Reshaping a helical minibinder for a Kangiella DUF2059 protein

The target was a DUF2059 domain-containing protein from Kangiella, possibly just one domain of it. The site was largely helical, with many methionine, leucine and aromatic side chains and some polar ones among them.

The target sequence: MKKLLMSLFLLGVVGIASASDDISQSHKNAALELLSTMKMGEQFSGALETSIDAQLKMNPSMARYRQTFLDFYDQYVRWEDVKERFAMLYAKNFTQSEIEDINDFYSTQTGQKVALLTTTLMEEGMRLGEQLVLENQSELVRMIQEADKQ

The starting binder, 83 residues long: SSSSSSRRRRRLLFFLAFFNPFFLFFIIMNGLAAPLAYAESKGNKRLARALRRVMEKVVRDFIRAMRRLISEVEKEEEEEEER

All structures and rankings here were computed, and no experiment backs them. The binder's first helix made most of the contacts, helped by the second. Each design was built on the best so far, called the template, and compared with it. Replaced residues are always the binder's, and the partners they touch are the target's.

The first design had tryptophan in place of Leu13, leucine in place of Phe14 and tyrosine in place of Ala50. Leu13 had no regular partner, Phe14 grazed Gln55, and Ala50, on the second helix, rested against Glu98. It ranked far worse. No reliable complex emerged, leaving the cause unclear.

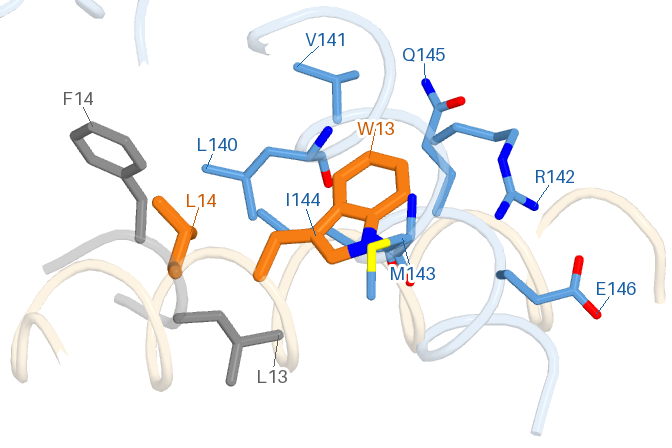
Trp13 and Leu14 overlaid on the template's pose near target residues Leu140 to Glu146, with old side chains gray, new ones orange and the target blue. Throughout, dashed lines are the polar contacts of just the one model drawn; some don't hold up in repeat predictions, and the text doesn't count them.

Next came phenylalanine in place of Leu13, glutamate in place of Lys57 and methionine in place of Glu77. Of these, only Lys57 had reached the target, brushing Asn93. The design underperformed in silico. Phe13 met Gln55, but the binder shifted, and its Phe23 left the target's Leu48 while finding Met122. The rearrangement may have cost more than it gained.

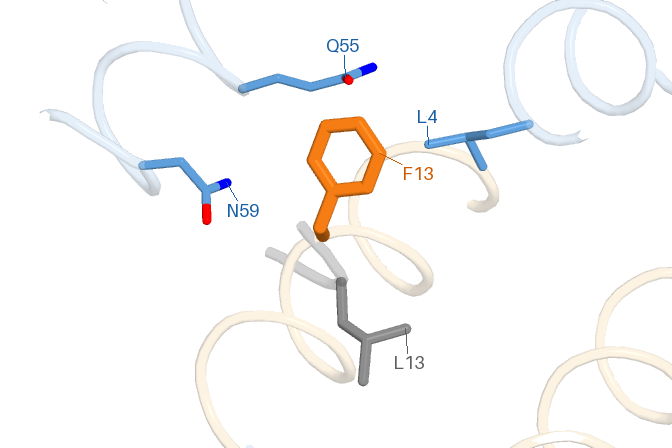
Phenylalanine replacing Leu13 near the target's Leu4, Gln55 and Asn59, with the old binder overlaid on the new pose.

The third design put leucine in place of Arg9, which had no lasting contact, and glutamate in place of Ala50, beside Glu98. It was far inferior by the score, with no dependable pose. Repulsion between neighboring glutamates was one possibility, though the replacements were not separated.

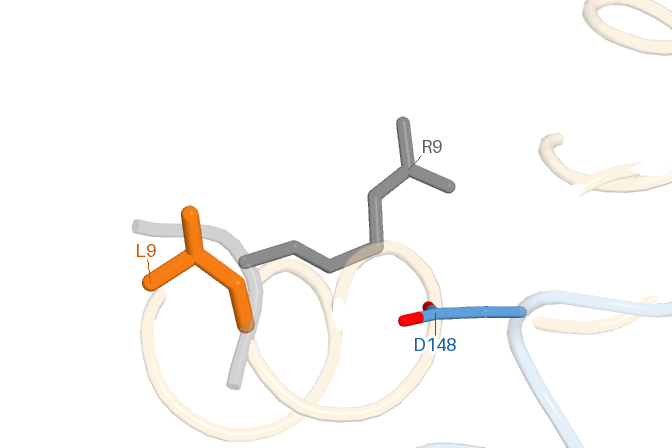
Leucine replacing Arg9 near the target's Asp148, overlaid on the template's pose.

Isoleucine in place of Tyr38 changed a residue late in the first helix that lay against Phe105. This design ranked far worse and could not be placed with confidence. A short, branched side chain probably could not reproduce the broad contact between aromatic rings.

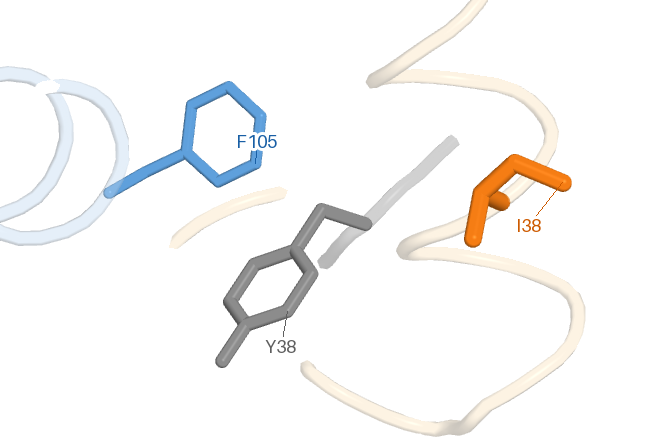
Isoleucine replacing Tyr38 beside the target's Phe105, overlaid on the template's pose.

Tryptophan in place of Tyr38 offered Phe105 another partner. The design outperformed the template in silico and took over that role. Trp38 kept the contact, and a shift brought the binder's Ala34 onto the target's Val114. Together with the isoleucine result, this suggested that Phe105 suited a large, flat aromatic surface.

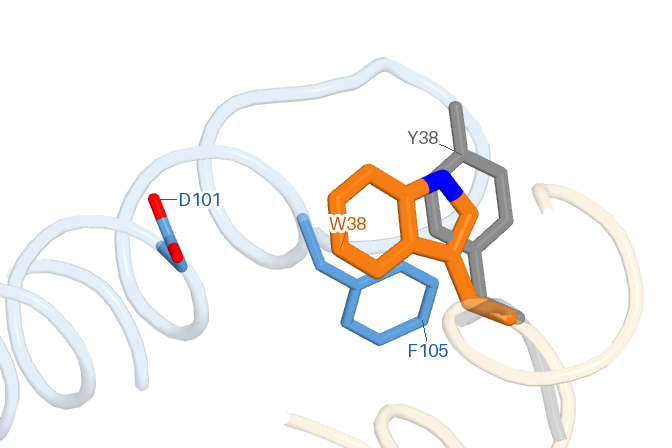
Tryptophan replacing Tyr38, with the target's Asp101 and Phe105.

The sixth design carried tyrosine in place of both Phe18 and Val58. In the new template, Phe18 leaned on Tyr73 and made a backbone hydrogen bond to it, while Val58 had no steady partner. It ranked far worse. Tyr58 reached Ile16, but Tyr18 held no consistent contact, so losing the attachment to Tyr73 may have contributed.

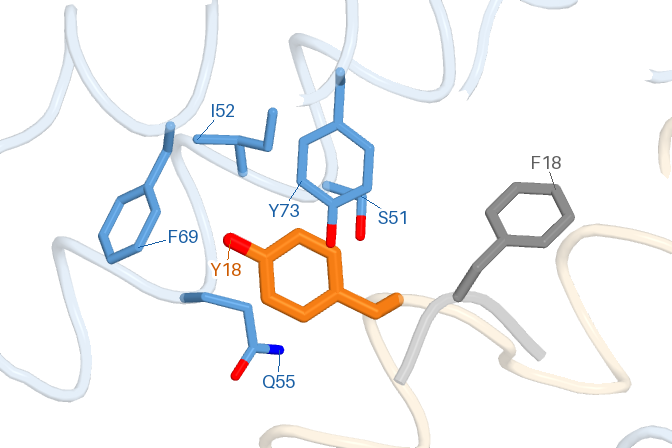
Tyrosine replacing Phe18 near the target's Ser51, Ile52, Gln55, Phe69 and Tyr73, with the old binder overlaid on the new pose.

Another design combined lysine in place of Arg11, serine in place of Leu16 and isoleucine in place of Pro35. Arg11 skimmed Met62, Leu16 touched Phe69, and Pro35 nestled among Ile102, Phe105 and Tyr106. It underperformed badly in silico and yielded no trustworthy pose. Serine could have weakened one hydrophobic patch, or isoleucine crowded another.

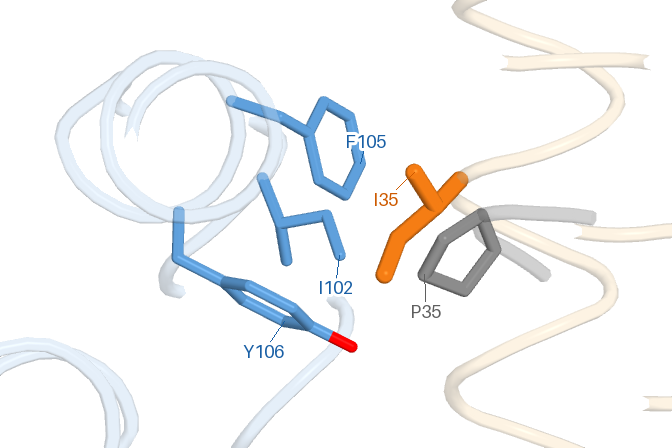
Isoleucine replacing Pro35, with the target's Ile102, Phe105 and Tyr106.

The eighth had tyrosine in place of Phe14, which lacked a stable contact, and glutamine in place of Ala50, now against Phe94. It was inferior by the score. Gln50 kept Phe94 and hydrogen-bonded to the backbone of Asn93, but the binder moved, and its Leu47 and Leu51 left the target's Asp101 and Ile102. Every enlargement of Ala50 had accompanied a decline, hinting at limited room, although none was tested alone.

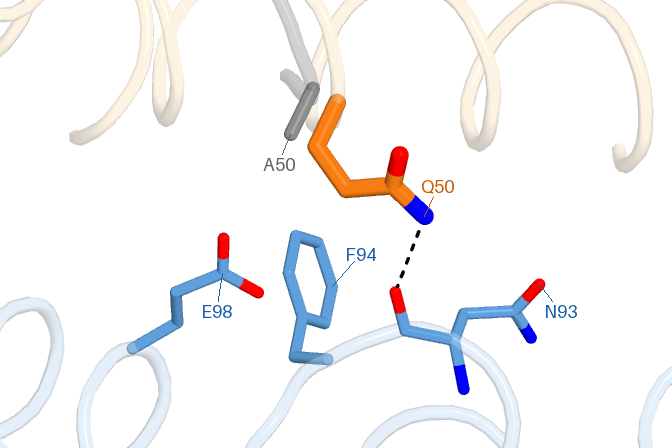
Glutamine replacing Ala50, with the target's Asn93, Phe94 and Glu98.

Leucine in place of Phe15, arginine in place of Pro21 and alanine in place of Pro35 came together. Phe15 had touched Gln55 and Phe69, Pro21 nothing consistently, and Pro35 the cluster around Phe105. The design ranked about level, so the template stayed. In a shifted pose, Leu15 moved to Met58, Arg21 hydrogen-bonded to Ser7, and Ala35 retained only Ile102. The new bonding may have offset the reduced packing.

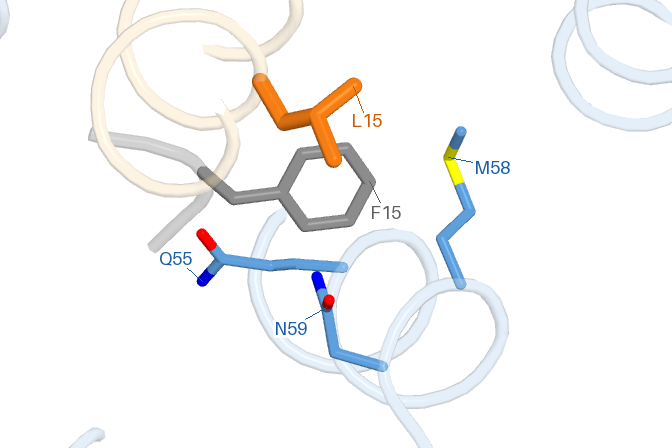
Leucine replacing Phe15 near the target's Gln55, Met58 and Asn59, with the old binder overlaid on the new pose.

The tenth design used threonine in place of Asn20, arginine in place of Pro21 and asparagine in place of Gly31. Asn20 had hydrogen-bonded to Ser51, Pro21 had no partner, and Gly31 had bonded to Tyr106 through its backbone. It was superior by the score and became the template. Thr20 touched Leu8 and bonded to Tyr73, while Arg21 again found Ser7. Asn31 kept the backbone bond, settled against Met38 and Met40, and added hydrogen bonds to Gln43 and Tyr106. Its amide plausibly filled space that glycine left empty while satisfying polar neighbors, but the credit belonged to the set.

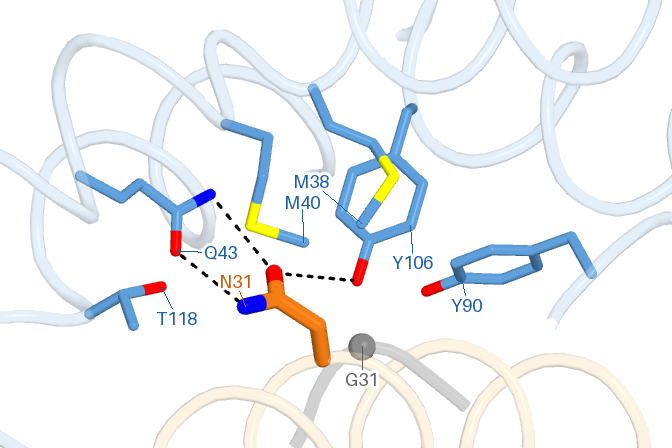
Asparagine replacing Gly31 among the target's Met38, Met40, Gln43, Tyr90, Tyr106 and Thr118.

Then came glutamine in place of Arg8, arginine in place of Ile27 and glutamine in place of Lys57. Arg8 had just reached Tyr65, Lys57 lay on Ile16, and Ile27 sat among Met40, Gln43, Phe44, Phe86 and Met122. The design ranked worse. Arg27 bonded to Thr119 but gave up Gln43 and the phenylalanines, Gln57 lost its partner, and the binder's Asn31 lost its bond to Gln43. A charge probably suited that mostly oily pocket poorly.

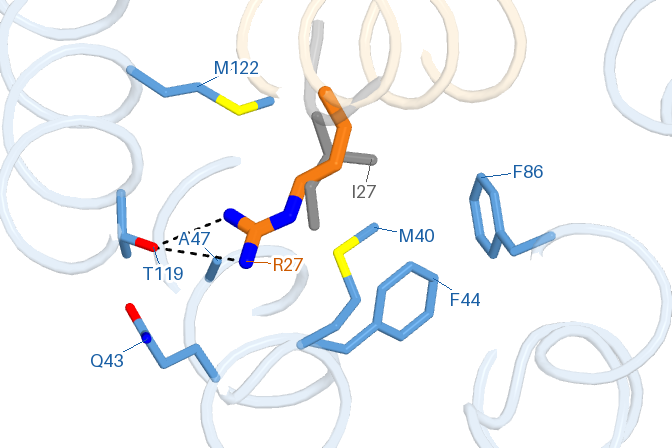
Arginine replacing Ile27, with the target's Met40, Gln43, Phe44, Phe86, Thr119 and Met122.

The twelfth design had glycine in place of Ala17, lysine in place of Phe26 and threonine in place of Leu51. Ala17 had grazed Leu8, Phe26 covered Met122 and Met126, and Leu51 met Phe94. It underperformed in silico. Lys26 kept only Met126, while Thr51 still reached Phe94. Lysine likely covered the methionines less well than a ring, and glycine may have loosened the helix.

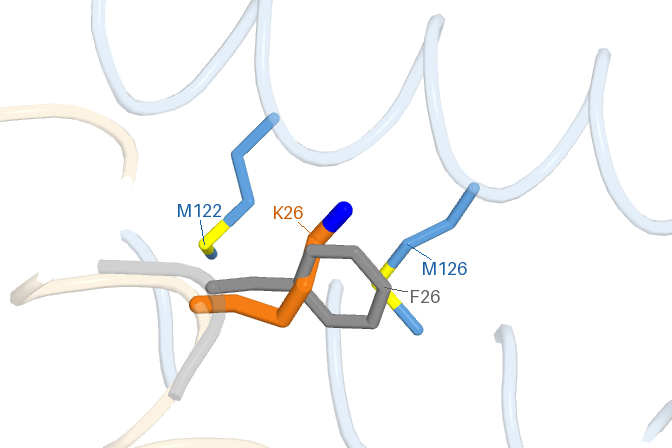
Lysine replacing Phe26, with the target's Met122 and Met126.

Serine in place of Leu12 altered an early first-helix residue that touched Met62, Tyr65 and Phe69. The design was level with the template by the score and was not kept. Ser12 retained only Phe69, and the binder's Arg11 let go of the target's Ser61 and Met62. Those contacts apparently mattered little.

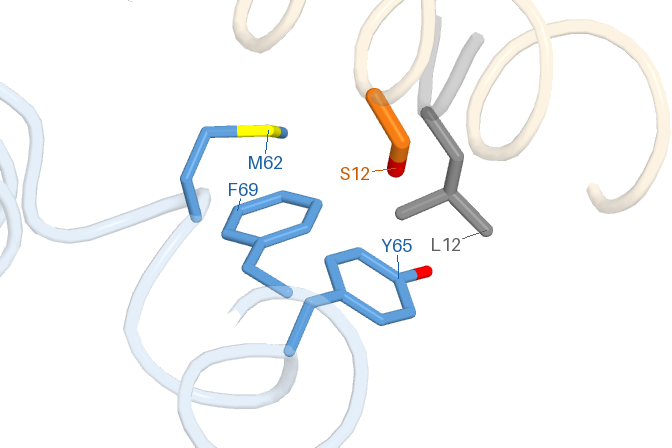
Serine replacing Leu12, with the target's Met62, Tyr65 and Phe69.

Arginine in place of Ser5 changed a position near the binder's start with no regular target contact. The ranking was essentially unchanged, and the template stood. Arg5 found no partner either, consistent with a position outside the interface.

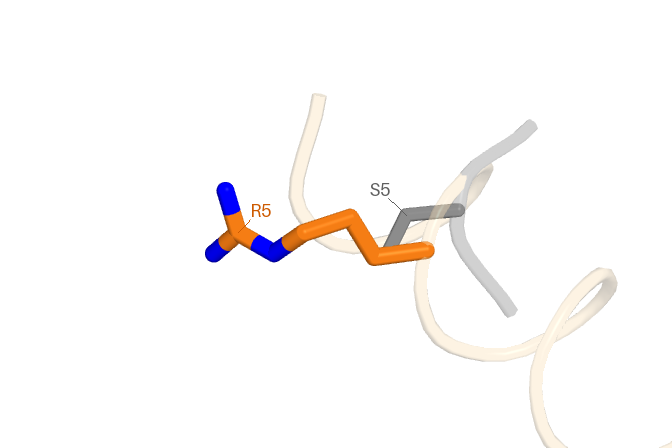
Arginine replacing Ser5, with no target residue close enough to draw.

The fifteenth design put methionine in place of both Leu12 and Phe23, and isoleucine in place of Leu51. Leu12 occupied the Met62 patch, Phe23 touched Phe44, Ala47, Leu48, Ser51 and Met122, and Leu51 met Phe94. It performed about equally in silico and was set aside. Met12 made a backbone bond to Gln55, Met23 traded Phe44 and Leu48 for Thr50 and Met126, and Ile51 added Ile102. One hydrophobic arrangement seemed to substitute for another.

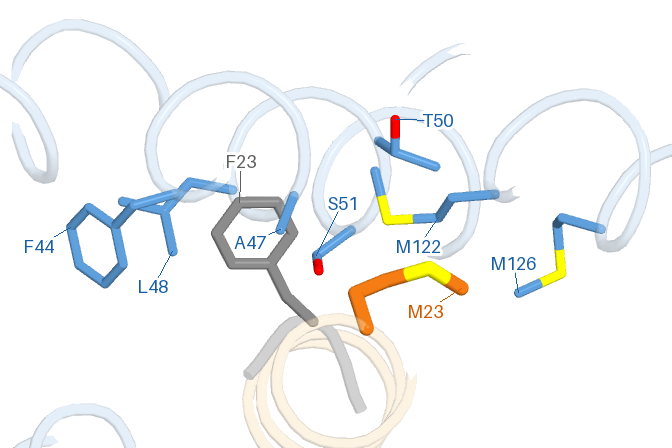
Methionine replacing Phe23, with the target's Phe44, Ala47, Leu48, Thr50, Ser51, Met122 and Met126.

Isoleucine in place of Leu12 revisited the spot beside Met62, Tyr65 and Phe69. It ranked about the same, leaving the template in place. Ile12 kept those partners, further suggesting a tolerant position.

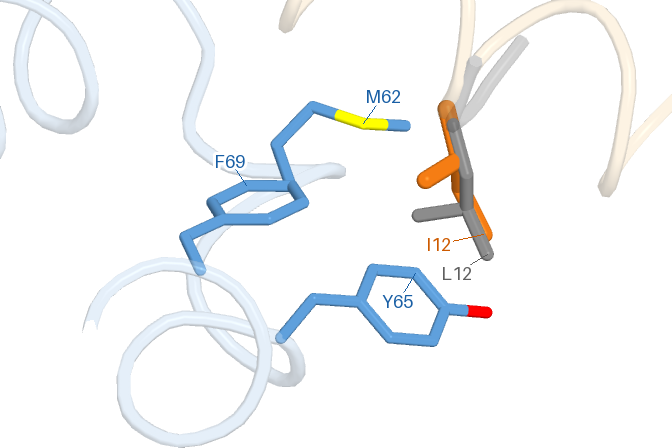
Isoleucine replacing Leu12, with the target's Met62, Tyr65 and Phe69.

Valine in place of Arg11 was paired with methionine in place of Leu51. Arg11 had bonded to Ser61 and touched Met62, while Leu51 lay on Phe94. The design was inferior by the score. Val11 only brushed Met62, Met51 added Ile102, and the binder's Ile27 left the target's Gln43. The contacts did not clearly explain this, since Arg11 had lost its partners before without penalty.

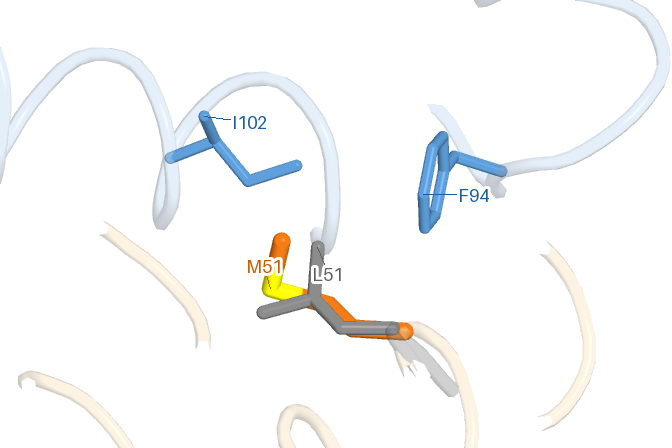
Methionine replacing Leu51, with the target's Phe94 and Ile102.

The eighteenth design joined serine in place of Leu12, at the Met62 patch, with tyrosine in place of Phe19, which touched Leu48, Ser51, Ile52, Gln55 and Tyr73. It ranked better and became the template. Ser12 hydrogen-bonded to Gln55, while Tyr19 lay along Ser51, Ala54, Gln55 and Met58 and made a backbone bond to Ser51. The binder's Leu16 picked up the target's Ile52 and Gln55. Serine alone had made no real difference, which pointed to tyrosine or the pairing. The more polar ring may have favored this partly polar stretch of helix.

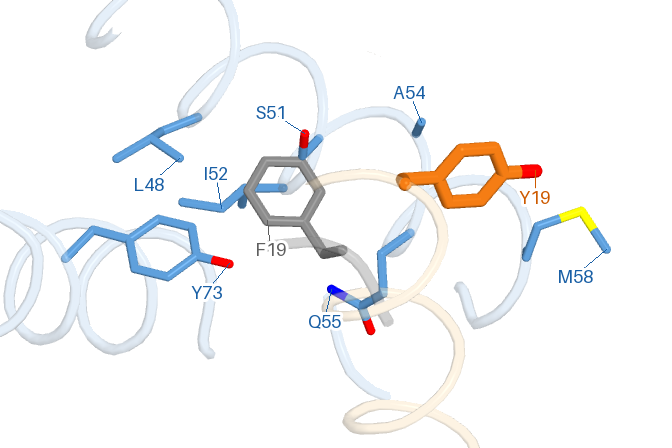
Tyrosine replacing Phe19, with the target's Leu48, Ser51, Ile52, Ala54, Gln55, Met58 and Tyr73.

That design was the best overall. Carrying Ser12, Tyr19, Thr20, Arg21, Asn31 and Trp38, it ranked far better than the starting binder and had a confidently predicted interface.

Its sequence: SSSSSSRRRRRSLFFLAFYTRFFLFFIIMNNLAAPLAWAESKGNKRLARALRRVMEKVVRDFIRAMRRLISEVEKEEEEEEER

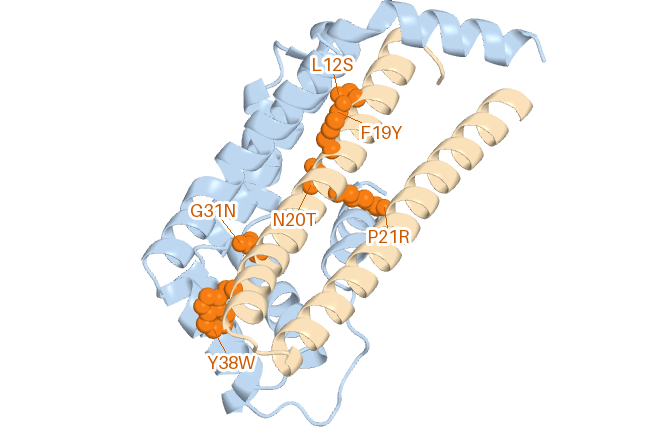
The final complex, with the target pale blue, the binder pale orange and the side chains that differ from the start as orange spheres.

The predictions favored a first helix with a hydrophobic face: the binder's Leu16 against the target's Ile52 and Phe69, Phe23 and Phe26 against Met122, Ile27 near Ala47, and Pro35 among Ile102, Phe105 and Tyr106. On the second helix, the binder's Ala50, Leu51 and Val54 covered the target's Phe94. The clearest single preference was a large aromatic at binder position 38, facing Phe105.

Polar groups were favored where the target could answer them, though these arrived in combinations: the binder's Asn31 with Gln43 and Tyr106, Thr20 with Tyr73, Arg21 with the backbone near Leu8, and Ser12 and Tyr19 along the helix bearing Ser51 and Gln55. Binder position 5, and position 12 when changed alone, mattered little. The predictions argued against isoleucine at binder position 38 and, less certainly, against charges at 26 and 27, larger side chains at 50, and bulkier or more polar replacements at 35 and 16, respectively.